The target, Holliday junction resolvase RecU from Lachnospiraceae: MSNKSNGTAFEREFAQMLSERGFWVHLLKDNSNGQPFDVIGAMHDTPYAFDCKDCTGKNFELRRMEENQRNAMQLWLECGNRNAMFAVRYPGDQVYLFEYTDLIEYEKEMSRIPADRAITYGYTMDEFMRIFAHESNDQ

The starting design, a 74-residue minibinder: MSRRRDDDRPRIRFSEASARNVRAMLENLIDEFRDELAVSGGSLSPADAAITLALIDKGRKMLAYLDDDEERRR

Computed backbone of the complex, before any changes:
């Protein structure tokens, strides 16, 4: 029986999803001192910072945004960058993207985003591409 | 004393411990991209090299923000 780390596996799968859609993608290495983001992407010279969350249940608990991740995302934005995002996989390979700034606002009213509400509060990959990265090399 | 204008951009503040942690993470990110340039520089396209250099610069600007925050706290 082969073992596959779900957290590491999703980060690689998400990076692959971006690459297939024309992004420049860099998967940051694991290390004991931490990294500010899991994945960095770029499209048309515009950078994107991603943290990945692989959910084993139907809820994305918002407290899973760790303090260091919040600090890195906030610093990224304060320095004039945009596109600070969380990529979340729910059971059944349902992937949604959430803007960090939206998640901070949602957190004022809720503690979690269930899978059946993810389309309301986040973006599918296709929606993300149309809204944020509307051109790709696949033409 | 009169308040300053409401349009001033808010600045985030970090505790000393949070600033140390974020700084260490940013140094790791910068080192990783520097290593990429050193190891793969001859095989990187000009576009990929430019993106990598831009990301190093962004990491440096984030570190500079932390330095300014510490000075402002004194």
């Amino acid at each position: 029986m082969s073992n596959k780390s779900n957290g590491t596996a999703f980060e690689r799968e998400f990076a692959q999803m971006l690459s297939e859609r024309g992004f420049w993608v860099h998967l940051l290495k694991d290390n004991s001192n931490g990294q500010p983001f899991d994945v960095i992407g770029a499209m048309h010279d515009t950078p994107y910072a991603f943290d990945c969350k692989d959910c084993t249940g139907k809820n994305f608990e918002l407290r899973r945004m760790e303090e260091n991740q919040r600090n890195a995302m906030q610093l990224w934005l304060e320095c004039g960058n945009r596109n600070a995002m969380f990529a979340v996989r729910y059971p059944g390979d349902q992937v949604y993207l959430f803007e960090y700034t939206d998640l901070i606002e949602y957190e004022k009213e809720m503690s979690r985003i269930p899978a059946d509400r993810a389309i309301t509060y986040g973006y599918t990959m296709d929606e993300f591409m149309r809204i944020f990265a509307h051109e790709s090399n696949d033409q | 004393m009169s308040r300053r204008r409401d349009d001033d951009r808010p600045r985030i503040r970090f505790s000393e411990a949070s600033a140390r942690n974020v700084r260490a993470m940013l140094e790791n990110l910068i080192d990783e991209f520097r290593d990429e340039l050193a190891v793969s520089g001859g095989s990187l396209s000009p576009a990929d090299a430019a993106i990598t250099l831009a990301l190093i610069d962004k990491g440096r600007k984030m570190l500079a923000y932390l330095d300014d925050d510490e000075e402002r706290r004194r």

The site on RecU includes a strand surface (Trp24, His26, Ile40), a loop running from Leu28 to Phe37, and a helix bearing Asn71, Leu75, Trp76 and Cys79. The binder meets it with two helices and an N-terminal loop. Each round makes substitutions in the running best, initially the starting design. Nothing here is measured: structures and outcomes alike are computed predictions.

## Round 1: Glu36 and Leu66

Do methionine in place of Glu36 and phenylalanine in place of Leu66 affect binding? They seem to: predicted binding weakens sharply. Met36, on the first helix, rests against target His26, which glutamate only grazes. On the second helix, Phe66 loses leucine's contact with target Leu75, perhaps because the ring fits poorly. Either substitution could be responsible.

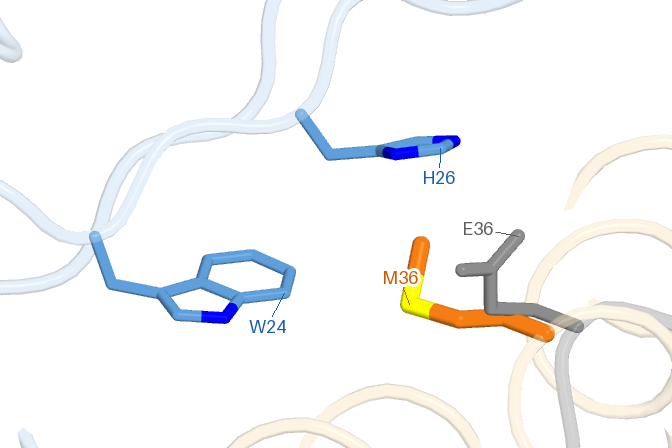
Methionine in place of Glu36 near target Trp24 and His26, with the old side chain gray, the new one orange and the target blue. The close-ups each come from a single predicted structure, whose polar contacts are dashed; the text counts only contacts that most of the models share.

## Round 2: Asp48 and Lys58

Do glycine in place of Asp48 and histidine in place of Lys58 strengthen the binder's hold? No, it is predicted to be far weaker, and the binder cannot be placed reliably. Beforehand, Asp48 touches target Trp24, while Lys58 lies along target Pro47 and Trp76 and hydrogen-bonds to Asn81. Histidine may lack that reach, and glycine may loosen the second helix.

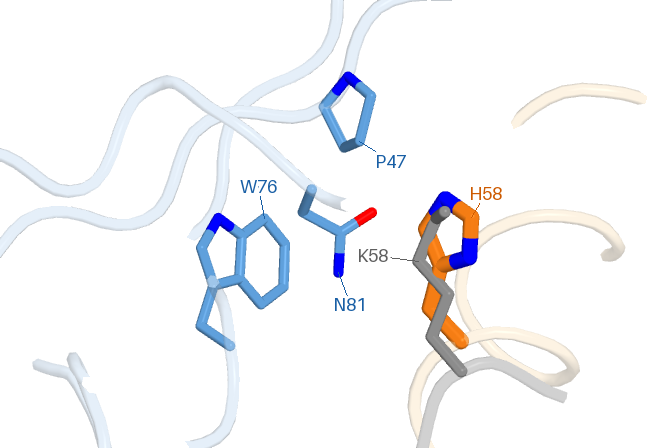
Histidine in place of Lys58, with target Pro47, Trp76 and Asn81.

## Round 3: Glu32 and Phe33

Do methionine in place of Glu32 and tyrosine in place of Phe33 help or harm? They harm modelled binding badly, leaving no dependable binding geometry. Methionine cannot reproduce glutamate's hydrogen bonds to target His26, Gln35 and the Lys29 backbone. Tyrosine adds a hydroxyl to a ring that sits against target Trp24, His26 and Ile40, a mostly nonpolar patch that may resist it.

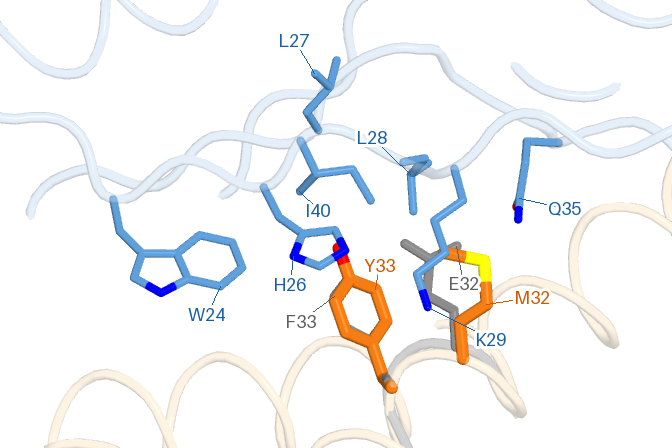
Methionine in place of Glu32 and tyrosine in place of Phe33, overlaid on the earlier pose near target Trp24, His26, Gln35 and Ile40.

## Round 4: Phe14

Does glutamine in place of Phe14 change how the binder binds? Apparently so: computed binding falls steeply. The ring reaches from the binder's loop to target Asn71 and Leu75, whereas glutamine finds no lasting partner. Binder Ile12 also leaves target Glu78, although binder Ser18 gains target Glu67. A nonpolar side chain probably anchors this loop.

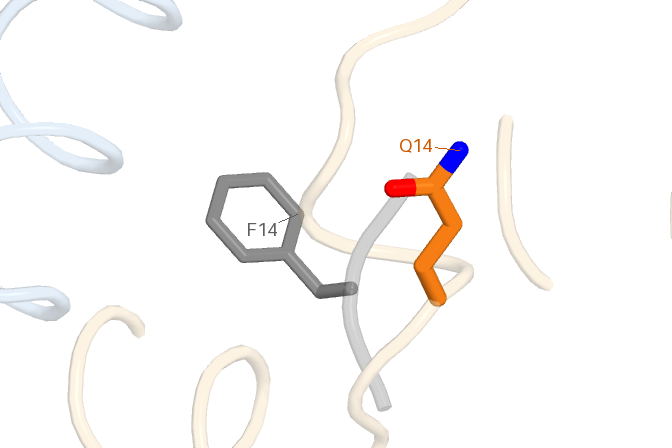
Glutamine in place of Phe14, with the old binder overlaid on the new pose.

## Round 5: Asp48 and Tyr65

Do glutamate in place of Asp48 and asparagine in place of Tyr65 tighten binding? No, it is expected to be much weaker. Glu48 still touches target Trp24. Tyrosine spans target Leu75, Glu78 and Cys79, but the smaller asparagine reaches only Cys79, and binder Leu66 loses target Leu75. That lost coverage is a plausible cause, though it is not tested separately.

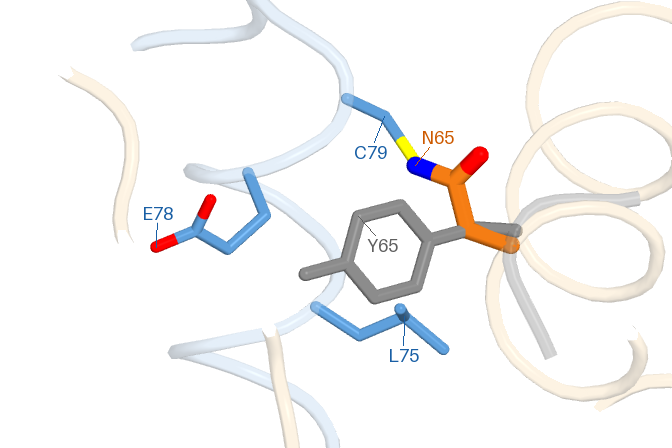
Asparagine in place of Tyr65, with target Leu75, Glu78 and Cys79.

## Round 6: Asn28

Does methionine in place of Asn28 help or harm? It does great harm in the prediction, and the binder's placement becomes uncertain. From the first helix, asparagine hydrogen-bonds to target Asn31 and the Gly34 backbone. Methionine has no amide to offer, which suggests that this target loop needs a polar partner.

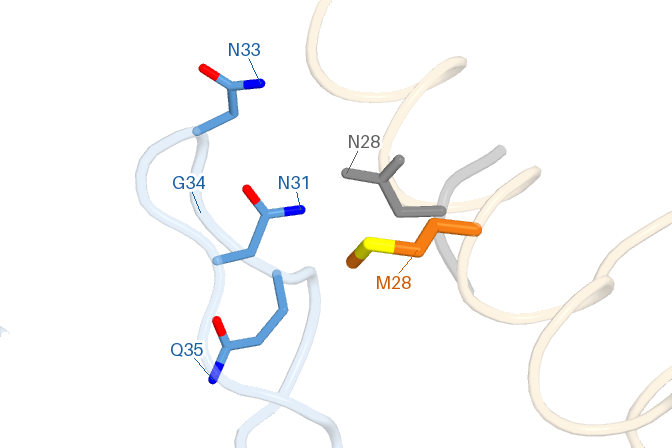
Methionine in place of Asn28, with target Asn31, Asn33, Gly34 and Gln35.

## Round 7: Glu32

Does lysine in place of Glu32 affect binding? It seems to: predicted binding is far weaker, with no trustworthy arrangement of the complex. Glutamate accepts hydrogen bonds from target His26, Gln35 and the Lys29 backbone. Lysine is a positively charged donor, so it probably cannot satisfy those partners.

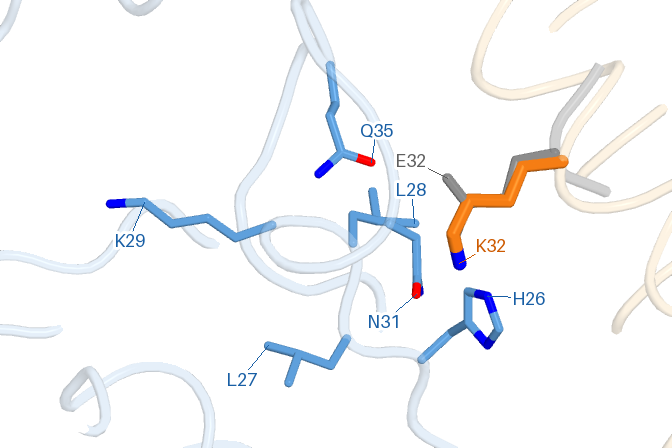
Lysine in place of Glu32, with target His26, Lys29 and Gln35.

## Round 8: Ser18 and Met25

Do glycine in place of Ser18 and glutamine in place of Met25 strengthen the hold? Yes, modelled binding improves, and both enter the running best. Position 18 only brushes target Asn71 either way. Gln25 gives up methionine's contacts with target Gly34 and Asn68, but stays against Gln35 and Pro36 and hydrogen-bonds to the Gln35 backbone.

Elsewhere, binder Val22 gains target Ala72, and binder Tyr65 hydrogen-bonds to target Glu78. Pairing an amide with loop backbone may explain the gain, but neither substitution is tested alone.

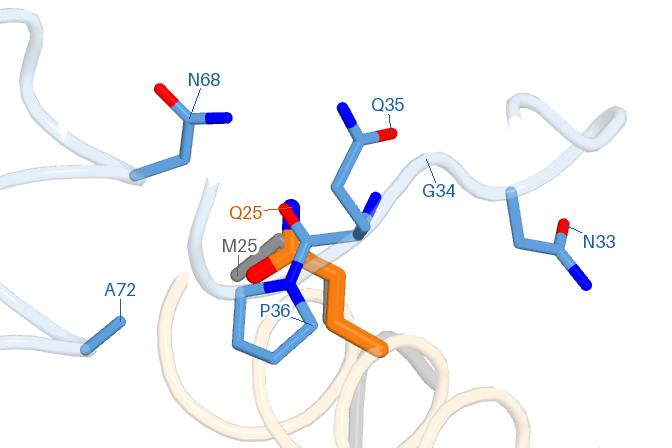
Glutamine in place of Met25, with target Gly34, Gln35, Pro36 and Asn68.

## Round 9: Val22 and Glu32

Do proline in place of Val22 and arginine in place of Glu32 help or harm? They severely harm computed binding, and no reliable pose emerges. Proline may distort the first helix where valine meets target Ala72 and Leu75. Arginine, like lysine, reverses the charge facing target His26 and Lys29.

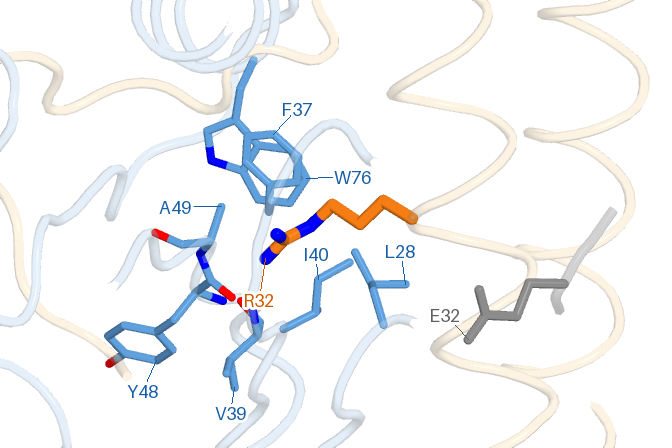
Arginine in place of Glu32, overlaid on the earlier pose, with target Leu28, Phe37, Ile40 and Trp76.

## Round 10: Met62 and Tyr65

Do glycine in place of Met62 and phenylalanine in place of Tyr65 make a difference? They seem to: predicted binding drops greatly, and the binder's position is unresolved. Glycine removes the side chain covering target Leu75, Trp76 and Cys79. Phenylalanine lacks the hydroxyl that bonds to target Glu78. Both losses could matter.

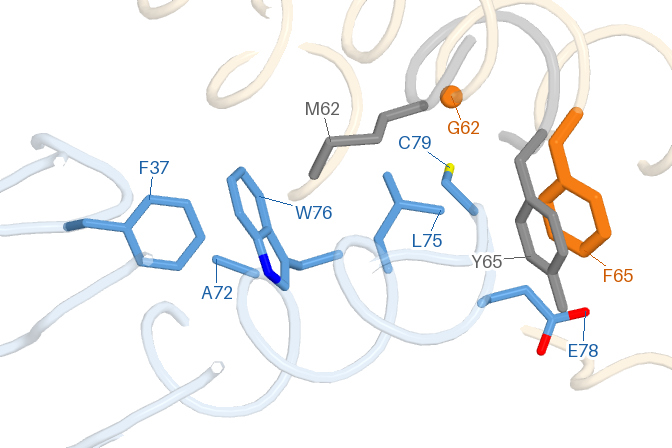
Glycine in place of Met62 and phenylalanine in place of Tyr65, with target Leu75, Trp76, Glu78 and Cys79.

## Round 11: Phe14 and Lys61

Do isoleucine in place of Phe14 and valine in place of Lys61 strengthen binding? No, it stays roughly level in the prediction, and neither is kept. Ile14 retains target Asn71 but loses Leu75, and binder Ile12 slips off target Gln74. Val61 settles against target Cys79, which lysine hardly reaches, so gains and losses may cancel.

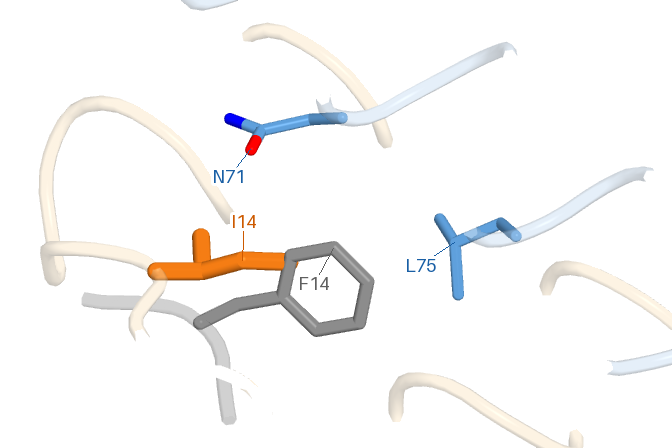
Isoleucine in place of Phe14, with target Asn71 and Leu75.

## Round 12: Pro10

Does phenylalanine in place of Pro10 help or harm? It harms modelled binding greatly. Proline has no stable target contact, and the new ring merely skims target Glu78. Binder Gln25 and Leu29 gain target Gly34 and Leu28 respectively, while binder Val22 and Glu32 lose target Ala72 and Leu28. These small shifts do not explain so large a drop.

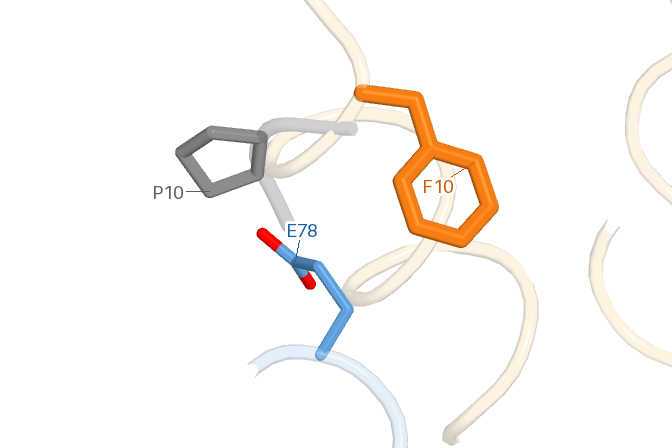
Phenylalanine in place of Pro10 near target Glu78, with the old binder overlaid on the new pose.

## Round 13: Arg9 and Lys58

Do glutamate in place of Arg9 and methionine in place of Lys58 affect binding? They appear to: computed binding weakens. Loop position 9 makes no lasting contact in either form. Met58 still touches target Trp76 and Asn81 but loses Pro47 and the Asn81 hydrogen bond, while binder Met62 gains target Phe37. The missing amine may matter, as may the shift in overall charge.

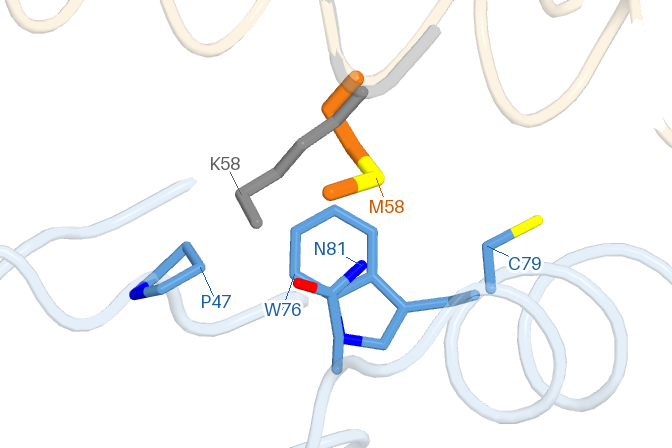
Methionine in place of Lys58, with target Pro47, Trp76, Cys79 and Asn81.

## Round 14: Pro10 and Asp48

Do phenylalanine in place of Pro10 and serine in place of Asp48 tighten the hold? No, predicted binding is about the same, and the running best stands. Phe10 again skims target Glu78, and binder Gln25 gains target Gly34. Ser48 hydrogen-bonds to target Trp24, which aspartate only grazes in the running best. Comparison with round 12 suggests that serine offsets the cost of Phe10, possibly through that bond.

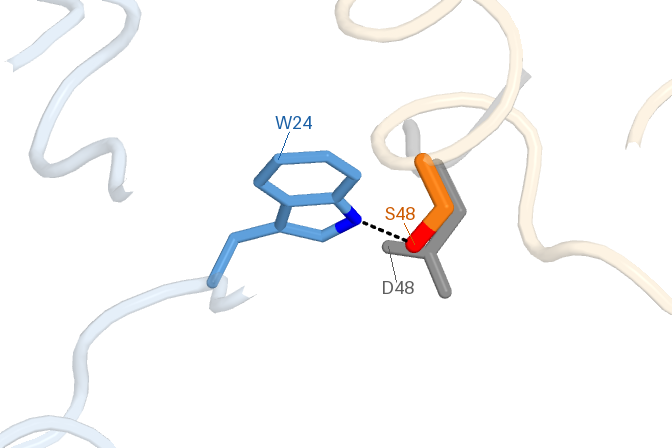
Serine in place of Asp48, with target Trp24.

## Round 15: Asp48

Does alanine in place of Asp48 help or harm? Neither, really, in the prediction, so it is not carried forward. Both side chains make only glancing contact with target Trp24, and binder Gln25 again picks up target Gly34. The negative charge at position 48 looks dispensable.

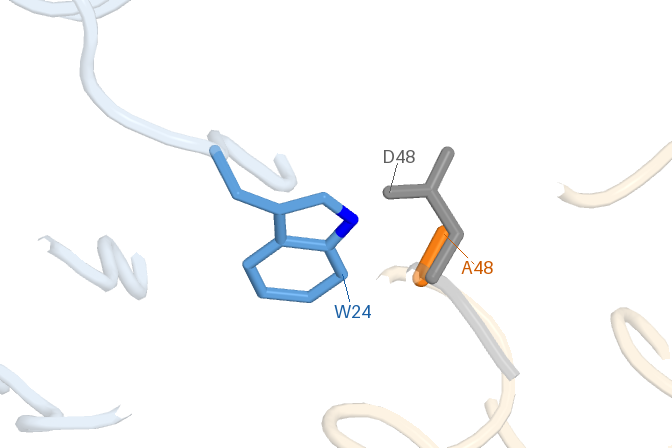
Alanine in place of Asp48, with target Trp24.

## Round 16: Val22

Does leucine in place of Val22 affect binding? It seems to: modelled binding improves, and this becomes the running best. Valine contacts target Ala72 and Leu75, whereas leucine lies against Asn71 and Ala72. The longer side chain may fit the target helix more snugly, and leucine generally suits a helix better than valine does.

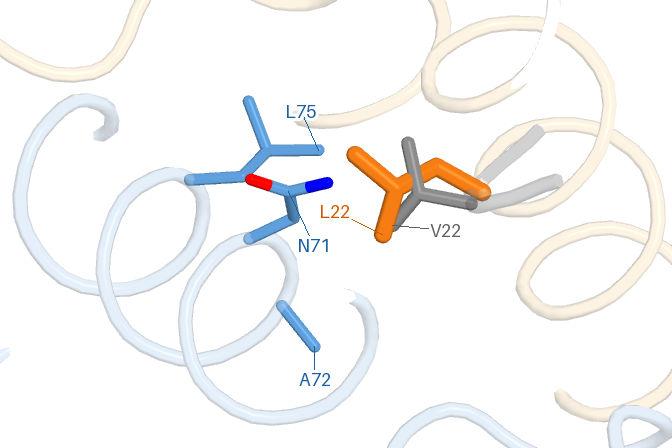
Leucine in place of Val22, with target Asn71, Ala72 and Leu75.

## Round 17: Leu22

Does glutamine in place of Leu22 strengthen binding? No, it is expected to stay roughly where it is, and leucine remains. Glutamine keeps the contacts with target Asn71 and Ala72 and adds a hydrogen bond to the Asn68 backbone. That bond may just repay the cost of taking an amide out of water.

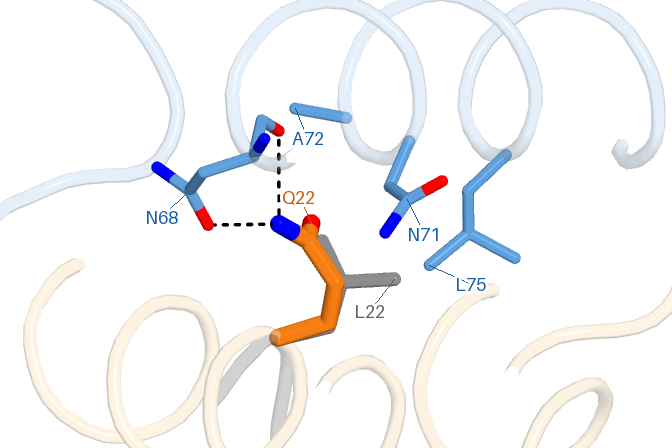
Glutamine in place of Leu22, with target Asn68, Asn71, Ala72 and Leu75.

## What the target wants

The best design overall has glycine in place of Ser18, leucine in place of Val22 and glutamine in place of Met25: MSRRRDDDRPRIRFSEAGARNLRAQLENLIDEFRDELAVSGGSLSPADAAITLALIDKGRKMLAYLDDDEERRR

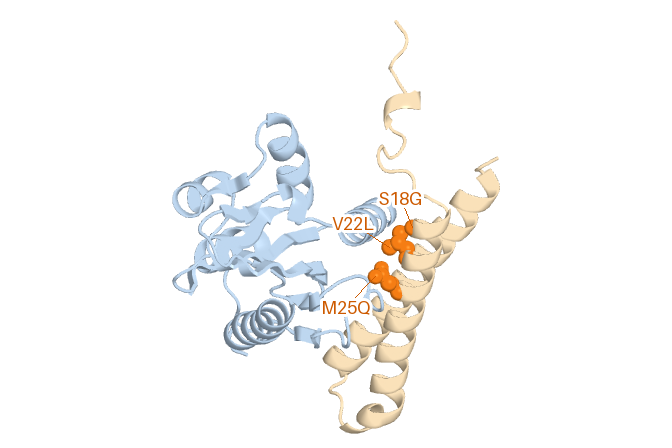
The final complex, with the target pale blue, the binder pale orange and the side chains that differ from the start as orange spheres.

Facing the target's loop and His26, the predictions favor hydrogen-bonding groups on the binder's first helix: Asn28, Glu32 and Gln25, the last tested only alongside Gly18. Against the target's helix they favor broad, largely nonpolar coverage from binder Phe14, Met62, Tyr65 and Leu66, with leucine or glutamine at position 22. Binder Lys58 supplies a long chain with a polar tip for target Asn81. Binder Phe33, Ile51 and Leu55 cover the patch around target Trp24, though the latter two are never varied, and nearby position 48 tolerates alanine.

The predictions argue most directly against lysine at binder position 32, methionine at 28, glutamine at 14 and phenylalanine on its own at 10. Paired substitutions give less certain warnings against proline at 22, shrinking Met62 or Tyr65, and replacing Lys58.